Interface mutations in an antibody Fv against the tRNA-binding domain of Helicobacter pylori methionine--tRNA ligase

Target domain: DFKKVEIKVGLIKEAQRIEKSNKLLRLKVDLGENRLRQIISGIALDYEPESLVGQMVCVVANLKPAKLMGEMSEGMILAVRDNDNLALISPTREKIAGSLIS

Starting Fv: VH: QVQLVQSGAEVKKPGASVKVSCKASGYTFTSYAMHWVRQAPGQGLEWMGYIFLFTGITKYAQNFQDRVTMTRDTSISTAYMELSRLRSDDTAVYYCAREFQEAGGDELDYWGQGTTVTVSS VL: DIVMSQSPSSLSASVGDRVTITCKSSQSLLYSRSGKNLLAWYQQKPGKSPKLLIYWASNRESGVPDRFSGSGSGTDFTLTISSLQPEDFATYYCQQALIYSTFGQGTKLEIK

A model of the two together, with the target as the first chain:
């Protein structure tokens, strides 16, 4: 049911590796909420943190928070996979952080 | 107490697909990745890939990229592995295994009991 | 793919013996950001699922007897059982846990 899921454009403001994990990144994402959301994402094998800062992404914004490796995650960044690579989904034109995706 | 309970044995013909389930209990399901490992009769362990159970993000071993699909249903704490276009050399015991978070890599601390899949012509 | 080579393929030993199993990887398993070698060892008894023994090359998992020890770094690793017990007769596997994990072919340890 697509209508139950809220997907918004997010702007990645910070990205860091989690010291013990070779698979998870800690991201701070602006969704237009006057705060940054922390999102833990399993994309460390696919992206360097430095390349992510300033990138627009699509975020499932209405999930219950979850704990991954002891870190709270307040959303899910949408990705696609082909072969052995994963790619994040981004708008084709620059949009305002927090814009609703339909 | 952590438990991973897998679906029962399967017999398939070449060309078919199989979907093995792995129901988790005793811990917070979505906080972990689930891995799948198979073992052909008399052979060693072969890693197939993982799925992050919160997000659904997957990574697959190169040999399985075009045939394996890993999914989950978080409402019933169950992970799935589907292998398509089965061949006789896919005959194996298939295990689900929980990622060991202490180590931070692909280490696996709890394993399901295994599901025997037999592919015969 | 990182290839893992175990030696020997099998060995026979008696209760009380000290045994050594080696594992070589085709690439370094050092994860530079943590300083850890992402090499694990598993024990598997016939008809049973594998059991994690050692992670980070030398760290014993909780509940694993201290007669099991791991050592090594980079590409060369060793599992040692200092005094075999009857319950230790099993097949042992190394695993590189760094990227797109792979296992060694296994070492079957049998009673002499």
């Amino acid at each position: 049911d697509f209508k139950k899921v809220e997907i918004k454009v997010g702007l990645i403001k910070e990205a860091q590796r989690i010291e013990k994990s070779n698979k998870l990144l800690r991201l701070k994402v602006d969704l237009g909420e006057n705060r940054l959301r922390q999102i833990i994402s399993g994309i460390a094998l696919d992206y360097e943190p430095e390349s992510l800062v300033g990138q627009m992404v699509c975020v499932v914004a209405n999930l219950k928070p979850a704990k991954l490796m002891g870190e709270m995650s307040e959303g899910m960044i949408l990705a696609v996979r082909d072969n052995d690579n994963l790619a994040l989904i981004s708008p084709t034109r620059e949009k305002i952080a927090g814009s609703l995706i339909s | 107490q952590v438990q991973l309970v897998q679906s029962g044995a399967e017999v398939k013909k070449p060309g078919a697909s199989v979907k093995v389930s792995c129901k988790a209990s005793g811990y917070t399901f979505t906080s972990y990745a689930m891995h799948w490992v198979r073992q052909a009769p008399g052979q060693g362990l072969e890693w197939m890939g993982y799925i992050f159970l919160f997000t659904g993000i997957t990574k697959y071993a190169q040999n399985f990229q075009d045939r394996v699909t890993m999914t989950r249903d978080t409402s019933i704490s169950t992970a799935y592995m589907e292998l398509s276009r089965l061949r006789s050399d896919d005959t194996a015991v298939y295990y689900c295994a929980r990622e060991f978070q202490e180590a931070g890599g692909d280490e696996l601390d709890y394993w399901g009991q295994g599901t025997t899949v037999t592919v015969s012509s | 793919d990182i290839v893992m080579s175990q030696s020997p393929s099998s060995l026979s030993a008696s209760v009380g013996d000290r045994v050594t199993i080696t594992c070589k990887s085709s690439q370094s398993l050092l994860y530079s950001r943590s300083g850890k070698n992402l090499l694990a060892w598993y024990q598997q008894k016939p008809g049973k699922s594998p059991k994690l023994l050692i992670y980070w090359a030398s760290n014993r998992e909780s509940g694993v007897p201290d007669r099991f020890s791991g050592s090594g770094s980079g590409t060369d690793f060793t599992l040692t059982i200092s005094s075999l017990q009857p319950e230790d007769f099993a097949t042992y596997y190394c695993q590189q846990a760094l990227i797109y994990s792979t296992f060694g072919q296994g070492t079957k340890l049998e009673i002499k």

The site consists largely of target loops. K23 forms salt bridges with VH E99 and VH D106 and lies against VH Y50 and VH F52, while neighbouring N22 meets CDR-L1 and CDR-L3. CDR-H2 also reaches G42, D46, A66, M76 and L86. Numbering is sequential along each chain; binder residues carry VH or VL, and unprefixed residues belong to the target.

All structures and binding effects here come from computation, not measurement. Each round mutates the incumbent, the best design so far, and is compared with it.

Round 1. VH Q101→N / VL I99→A reduces predicted binding. In the starting Fv, VH Q101 rests on M69 and VL I99 grazes L45. Shortening both may cost nonpolar contact, but the variant has no reliable pose to confirm this.

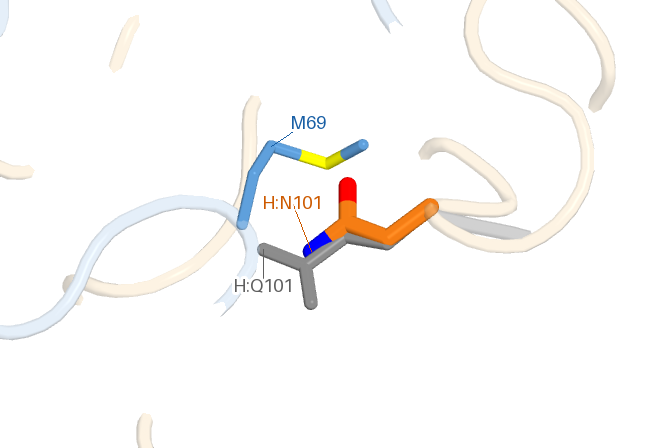
VH Q101→N beside M69, with the old side chain in gray, the new one in orange and the target in blue. Throughout, dashed lines are the polar contacts of just the one model drawn; a bond that most other predictions lack is treated as absent in the text.

Round 2. With VH E99→R / VL R33→H, the modelled interface deteriorates sharply. The pair removes a like-charge contact between VL R33 and R17, but also replaces an acidic partner of K23 with a cation. Repulsion from K23 is a plausible cause, although the new contacts are uncertain.

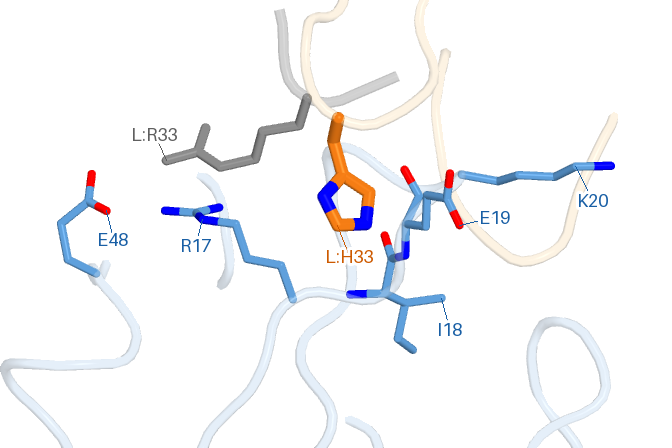
VL R33→H near R17, E19 and K20, with the variant laid onto the incumbent's pose.

Round 3. The predicted effect of VL L38→Y is positive, and the mutation is carried forward. Leucine at this CDR-L1 position only brushes N22, whereas the longer tyrosine hydrogen-bonds to the K20 backbone, which probably accounts for the gain. Elsewhere, the VH E102 backbone bonds to K20, VH I57 meets G42 and VL I99 settles against L45. Hydrogen bonds from VH G104 to N22 and from VL Y31 to S21 are lost.

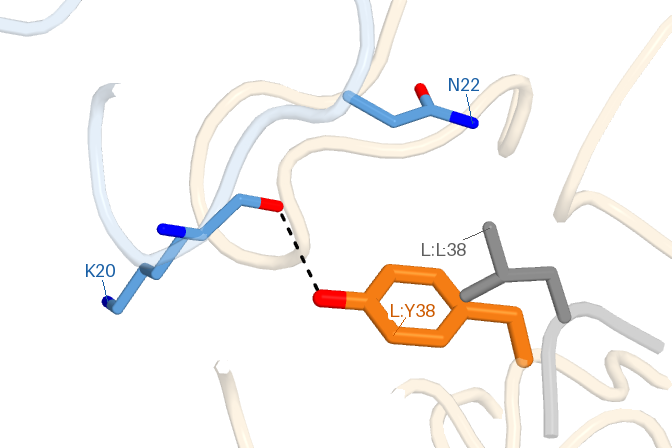
VL L38→Y with K20 and N22.

Round 4. VH F54→I / VL Y31→N greatly reduces predicted binding. In the incumbent, VH F54 covers a hydrophobic patch of L63, A66 and L68, and VL Y31 lies against N22. Smaller side chains may cover these surfaces less well, but the variant cannot be placed reliably and neither mutation is isolated.

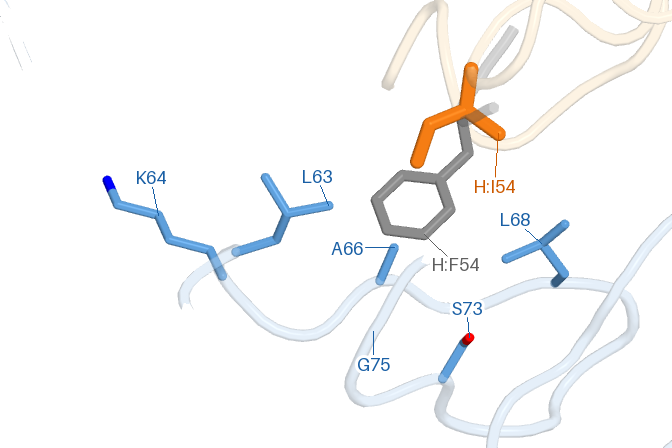
VH F54→I with L63, A66 and L68.

Round 5. VH I57→Q has a negative predicted effect. Glutamine keeps this CDR-H2 position's contact with G42 and adds hydrogen bonds to S41 and the G42 backbone, but gives up packing against L86. The new bonds apparently do not repay the lost hydrophobic contact and the cost of desolvating an amide.

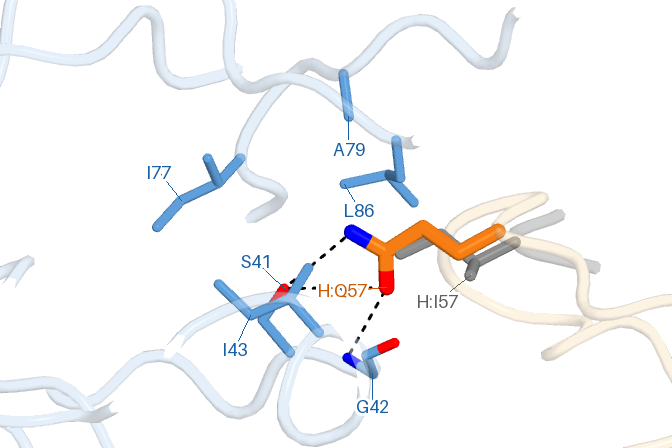
VH I57→Q with S41, G42 and L86.

Round 6. Predicted binding is much reduced by VH F54→L / VH G105→E. The aromatic ring leaves the L63 patch, and a side chain appears where the VH G105 backbone bonds to K23. Glutamate could crowd or reshape CDR-H3 despite its complementary charge, though no dependable structure shows this.

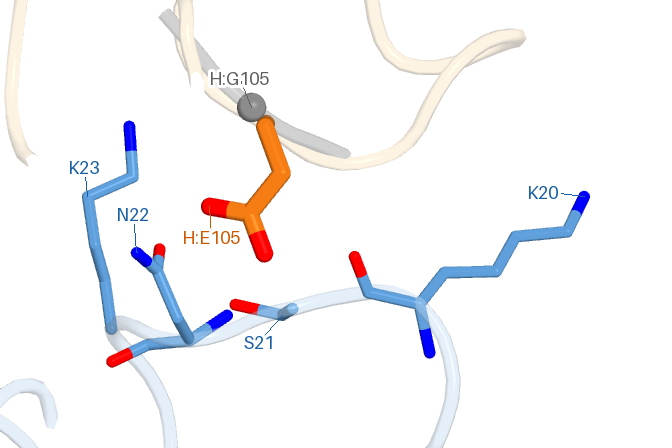
VH G105→E near N22 and K23, superimposed on the incumbent's pose.

Round 7. For VL L98→N, the predicted effect is strongly negative. This CDR-L3 leucine bonds to N22 through its backbone, which asparagine could in principle also do. The variant's pose is uncertain, and the contacts leave the loss unexplained.

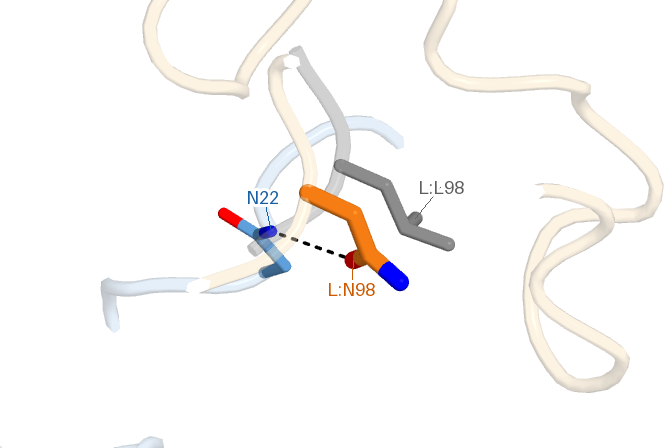
VL L98→N beside N22.

Round 8. VL L98→A makes the modelled interface deteriorate severely. The backbone bond to N22 survives, and although VL Y31 loses contact with N22, VH G104 and VL Y38 gain it. These shifts hardly explain so large an effect. Together with round 7, the result suggests that the leucine side chain supports the binder's own loop structure.

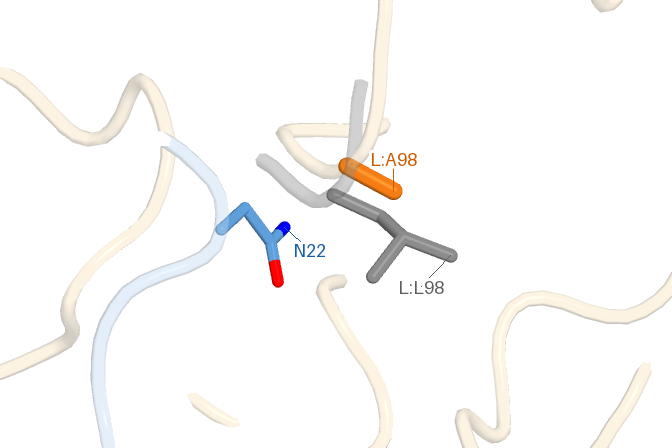
VL L98→A beside N22.

Round 9. VH E99→Y / VH Q101→W sharply reduces predicted binding. Two bulky aromatics replace the CDR-H3 residues that pair with K23 and lie on M69. Their placement is unresolved, but tyrosine cannot supply the salt bridge, and crowding may add to the cost.

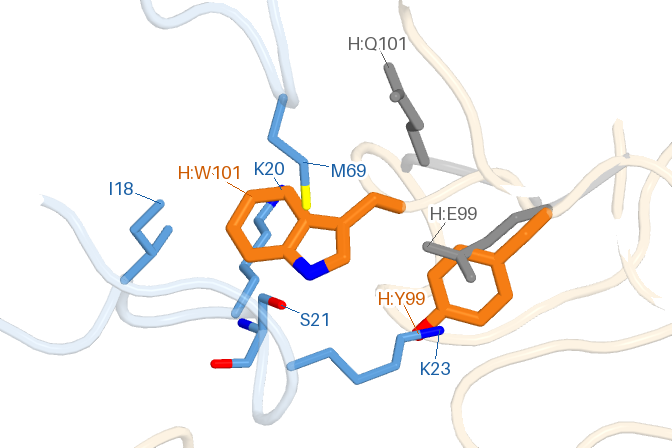
VH E99→Y / VH Q101→W near K23 and M69, laid onto the incumbent's pose.

Round 10. With VL Y31→R / VL Y100→L, the predicted effect is negative. VL R31 stays against N22 and adds a hydrogen bond to it, but VL L100 cannot keep the tyrosine's bond to D84. K20 also loses its contacts with VL Y38 and VL W56. These losses seem to outweigh the gains around N22.

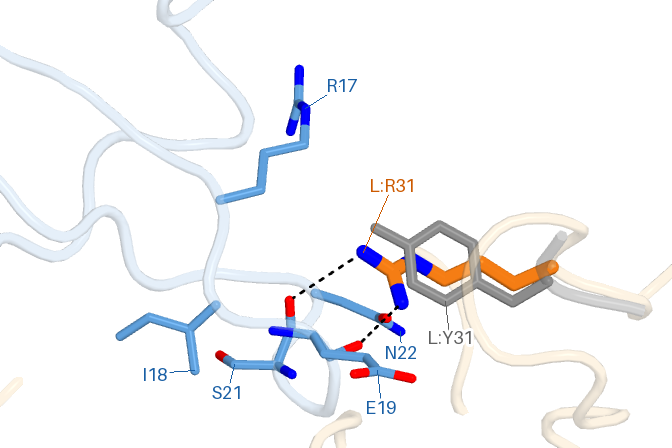
VL Y31→R with E19, S21 and N22.

Round 11. The modelled interface deteriorates markedly with VH I57→Q / VH G104→S, and no reliable pose emerges. The glutamine alone has a milder cost in round 5, so serine probably adds to it. VH G104 skims K20 through K23 and M69, where there may be little room for a side chain.

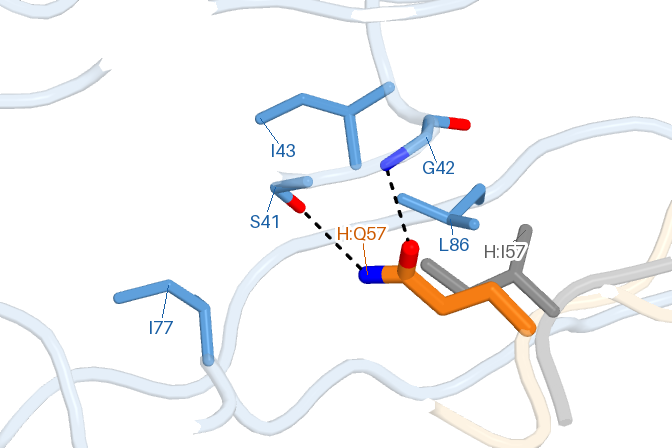
VH I57→Q with S41, G42, I43 and L86.

Round 12. VH A103→V / VL R33→T has a strongly negative predicted effect. VH A103 lightly touches K20, and VL R33 lies along R17 despite their shared charge. Both replacements are β-branched and might distort their loops, but without a trustworthy pose the cause remains open.

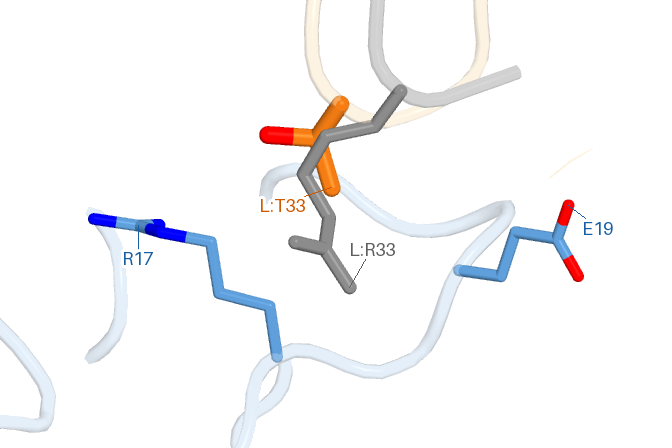
VL R33→T with R17 and E19.

Round 13. With VH T55→M, predicted binding is improved, and the variant becomes the incumbent. Threonine at this CDR-H2 position packs only against M76; methionine keeps that contact and also reaches S41 and L68. Its long, flexible, nonpolar side chain appears to fill this largely hydrophobic space better.

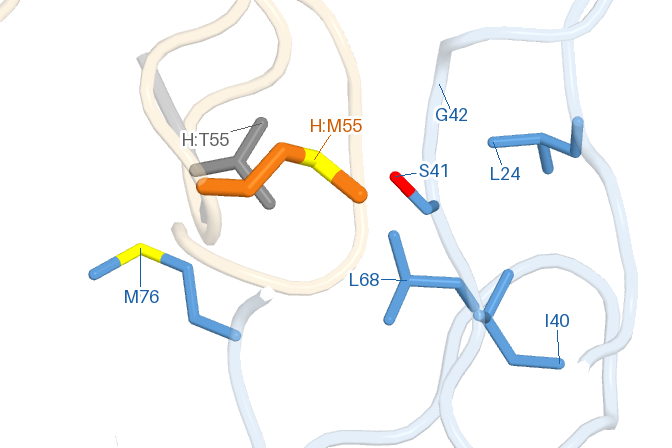
VH T55→M with S41, L68 and M76.

Round 14. VH Y50→L / VH E99→R greatly reduces predicted binding. Both original residues hold K23, one with an aromatic ring and the other with an opposite charge. The new arrangement is uncertain, but the result fits rounds 2 and 9, which also remove VH E99 alongside a second mutation.

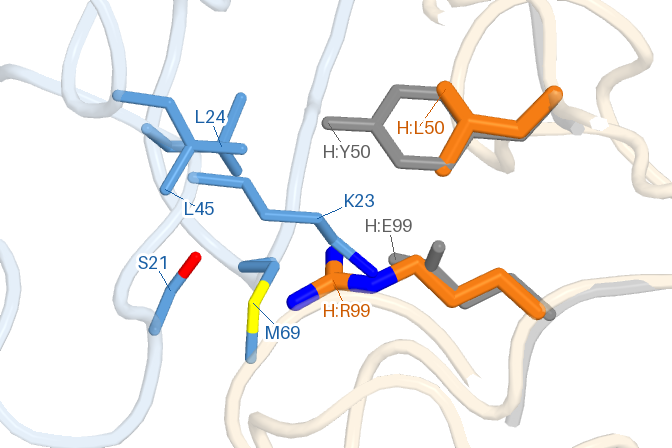
VH Y50→L / VH E99→R near K23 and L24, superimposed on the incumbent's pose.

Round 15. The predicted effect of VH F52→W / VH G104→Q is strongly negative. VH F52 fits against K23, L24 and G42, and VH G104 lies close to the same K23 loop. Enlarging both may overfill the site, although the variant's contacts cannot be assigned.

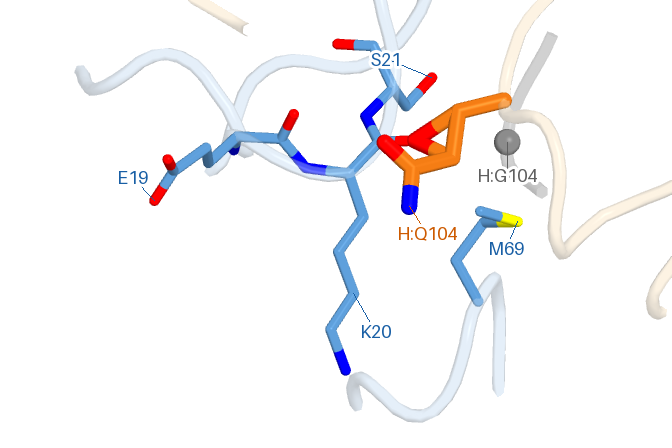
VH G104→Q with K20, S21 and M69.

Round 16. VH K59→Y / VL Y38→Q leaves predicted binding essentially unchanged, and the incumbent stays. VH Y59 keeps the L45 contact, trades the D46 salt bridge for hydrogen bonds to D46 and the G42 backbone, and packs against D46 and R81. VL Q38 loses the bond to K20. A gain at one position may offset a loss at the other.

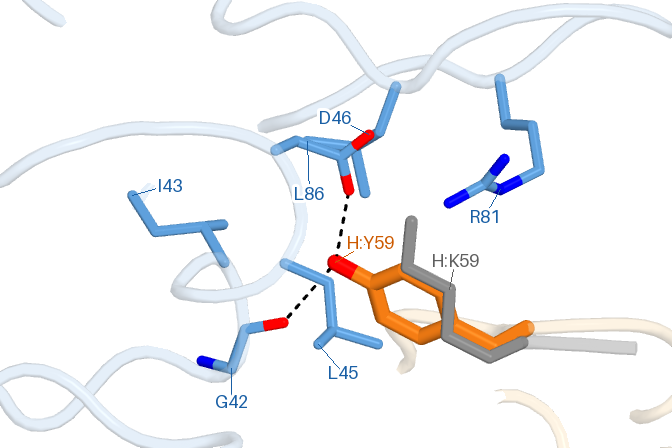
VH K59→Y with G42, L45, D46 and R81.

Round 17. With VH F54→Y / VL Y31→L, the modelled interface improves, and both mutations are kept. VH Y54 no longer packs against L68 or G75, but remains on L63 and A66 and adds a hydrogen bond to the K64 backbone. VL L31 touches N22 more lightly than tyrosine does, while nearby VL R33 gains bonds to the I18 and E19 backbones. VH Q65 also bonds to the D84 backbone. The added hydrogen bonds may explain the gain, but neither mutation can be credited alone.

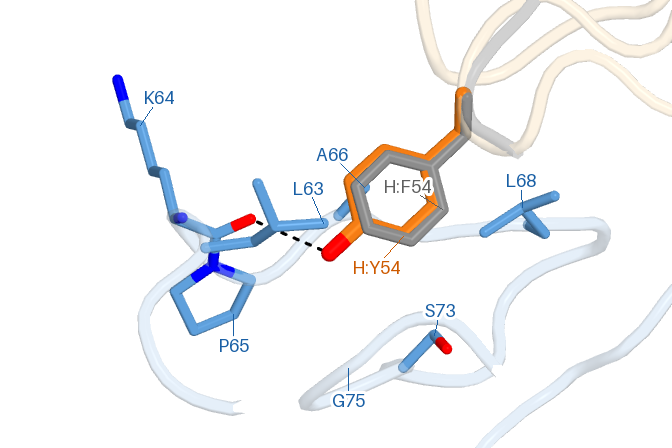
VH F54→Y with L63, K64 and A66.

The best design overall is the round 17 variant, whose predicted binding is greatly improved over the start. It carries VH F54→Y / VH T55→M / VL Y31→L / VL L38→Y.

Final Fv: VH: QVQLVQSGAEVKKPGASVKVSCKASGYTFTSYAMHWVRQAPGQGLEWMGYIFLYMGITKYAQNFQDRVTMTRDTSISTAYMELSRLRSDDTAVYYCAREFQEAGGDELDYWGQGTTVTVSS VL: DIVMSQSPSSLSASVGDRVTITCKSSQSLLLSRSGKNYLAWYQQKPGKSPKLLIYWASNRESGVPDRFSGSGSGTDFTLTISSLQPEDFATYYCQQALIYSTFGQGTKLEIK

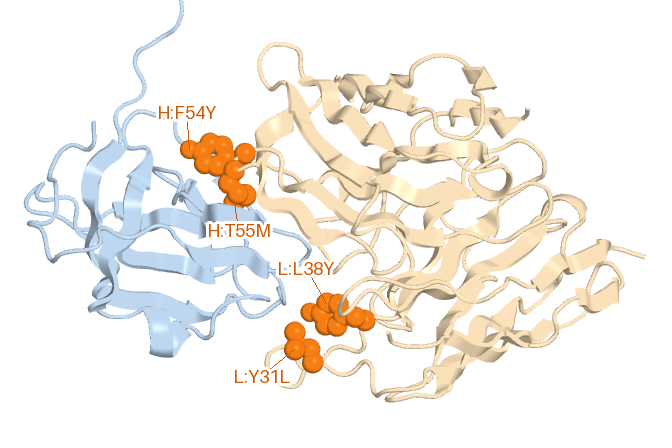
The final complex, with the target in pale blue, the binder in pale orange and side chains that differ from the start as orange spheres.

The predictions favor a binder that surrounds K23 with acids at VH 99 and VH 106 and aromatic rings at VH 50 and VH 52, although none is varied alone and VH 106 is untested. In CDR-H2, they favor methionine at VH 55 against M76, isoleucine at VH 57 against L86, and an aromatic residue at VH 54 over L63 and A66. Tyrosines at VH 54 and VL 38 reach the target's backbone, the former paired here with leucine at VL 31. Leucine is also preferred at VL 98, even though its bond to N22 uses only the backbone.

The predictions disfavor glutamine at VH 57 and alanine or asparagine at VL 98. On the weaker evidence of paired mutations, they also argue against positive charge facing K23, replacing VH Q101 or VL R33, and adding side chains at VH G104 or VH G105.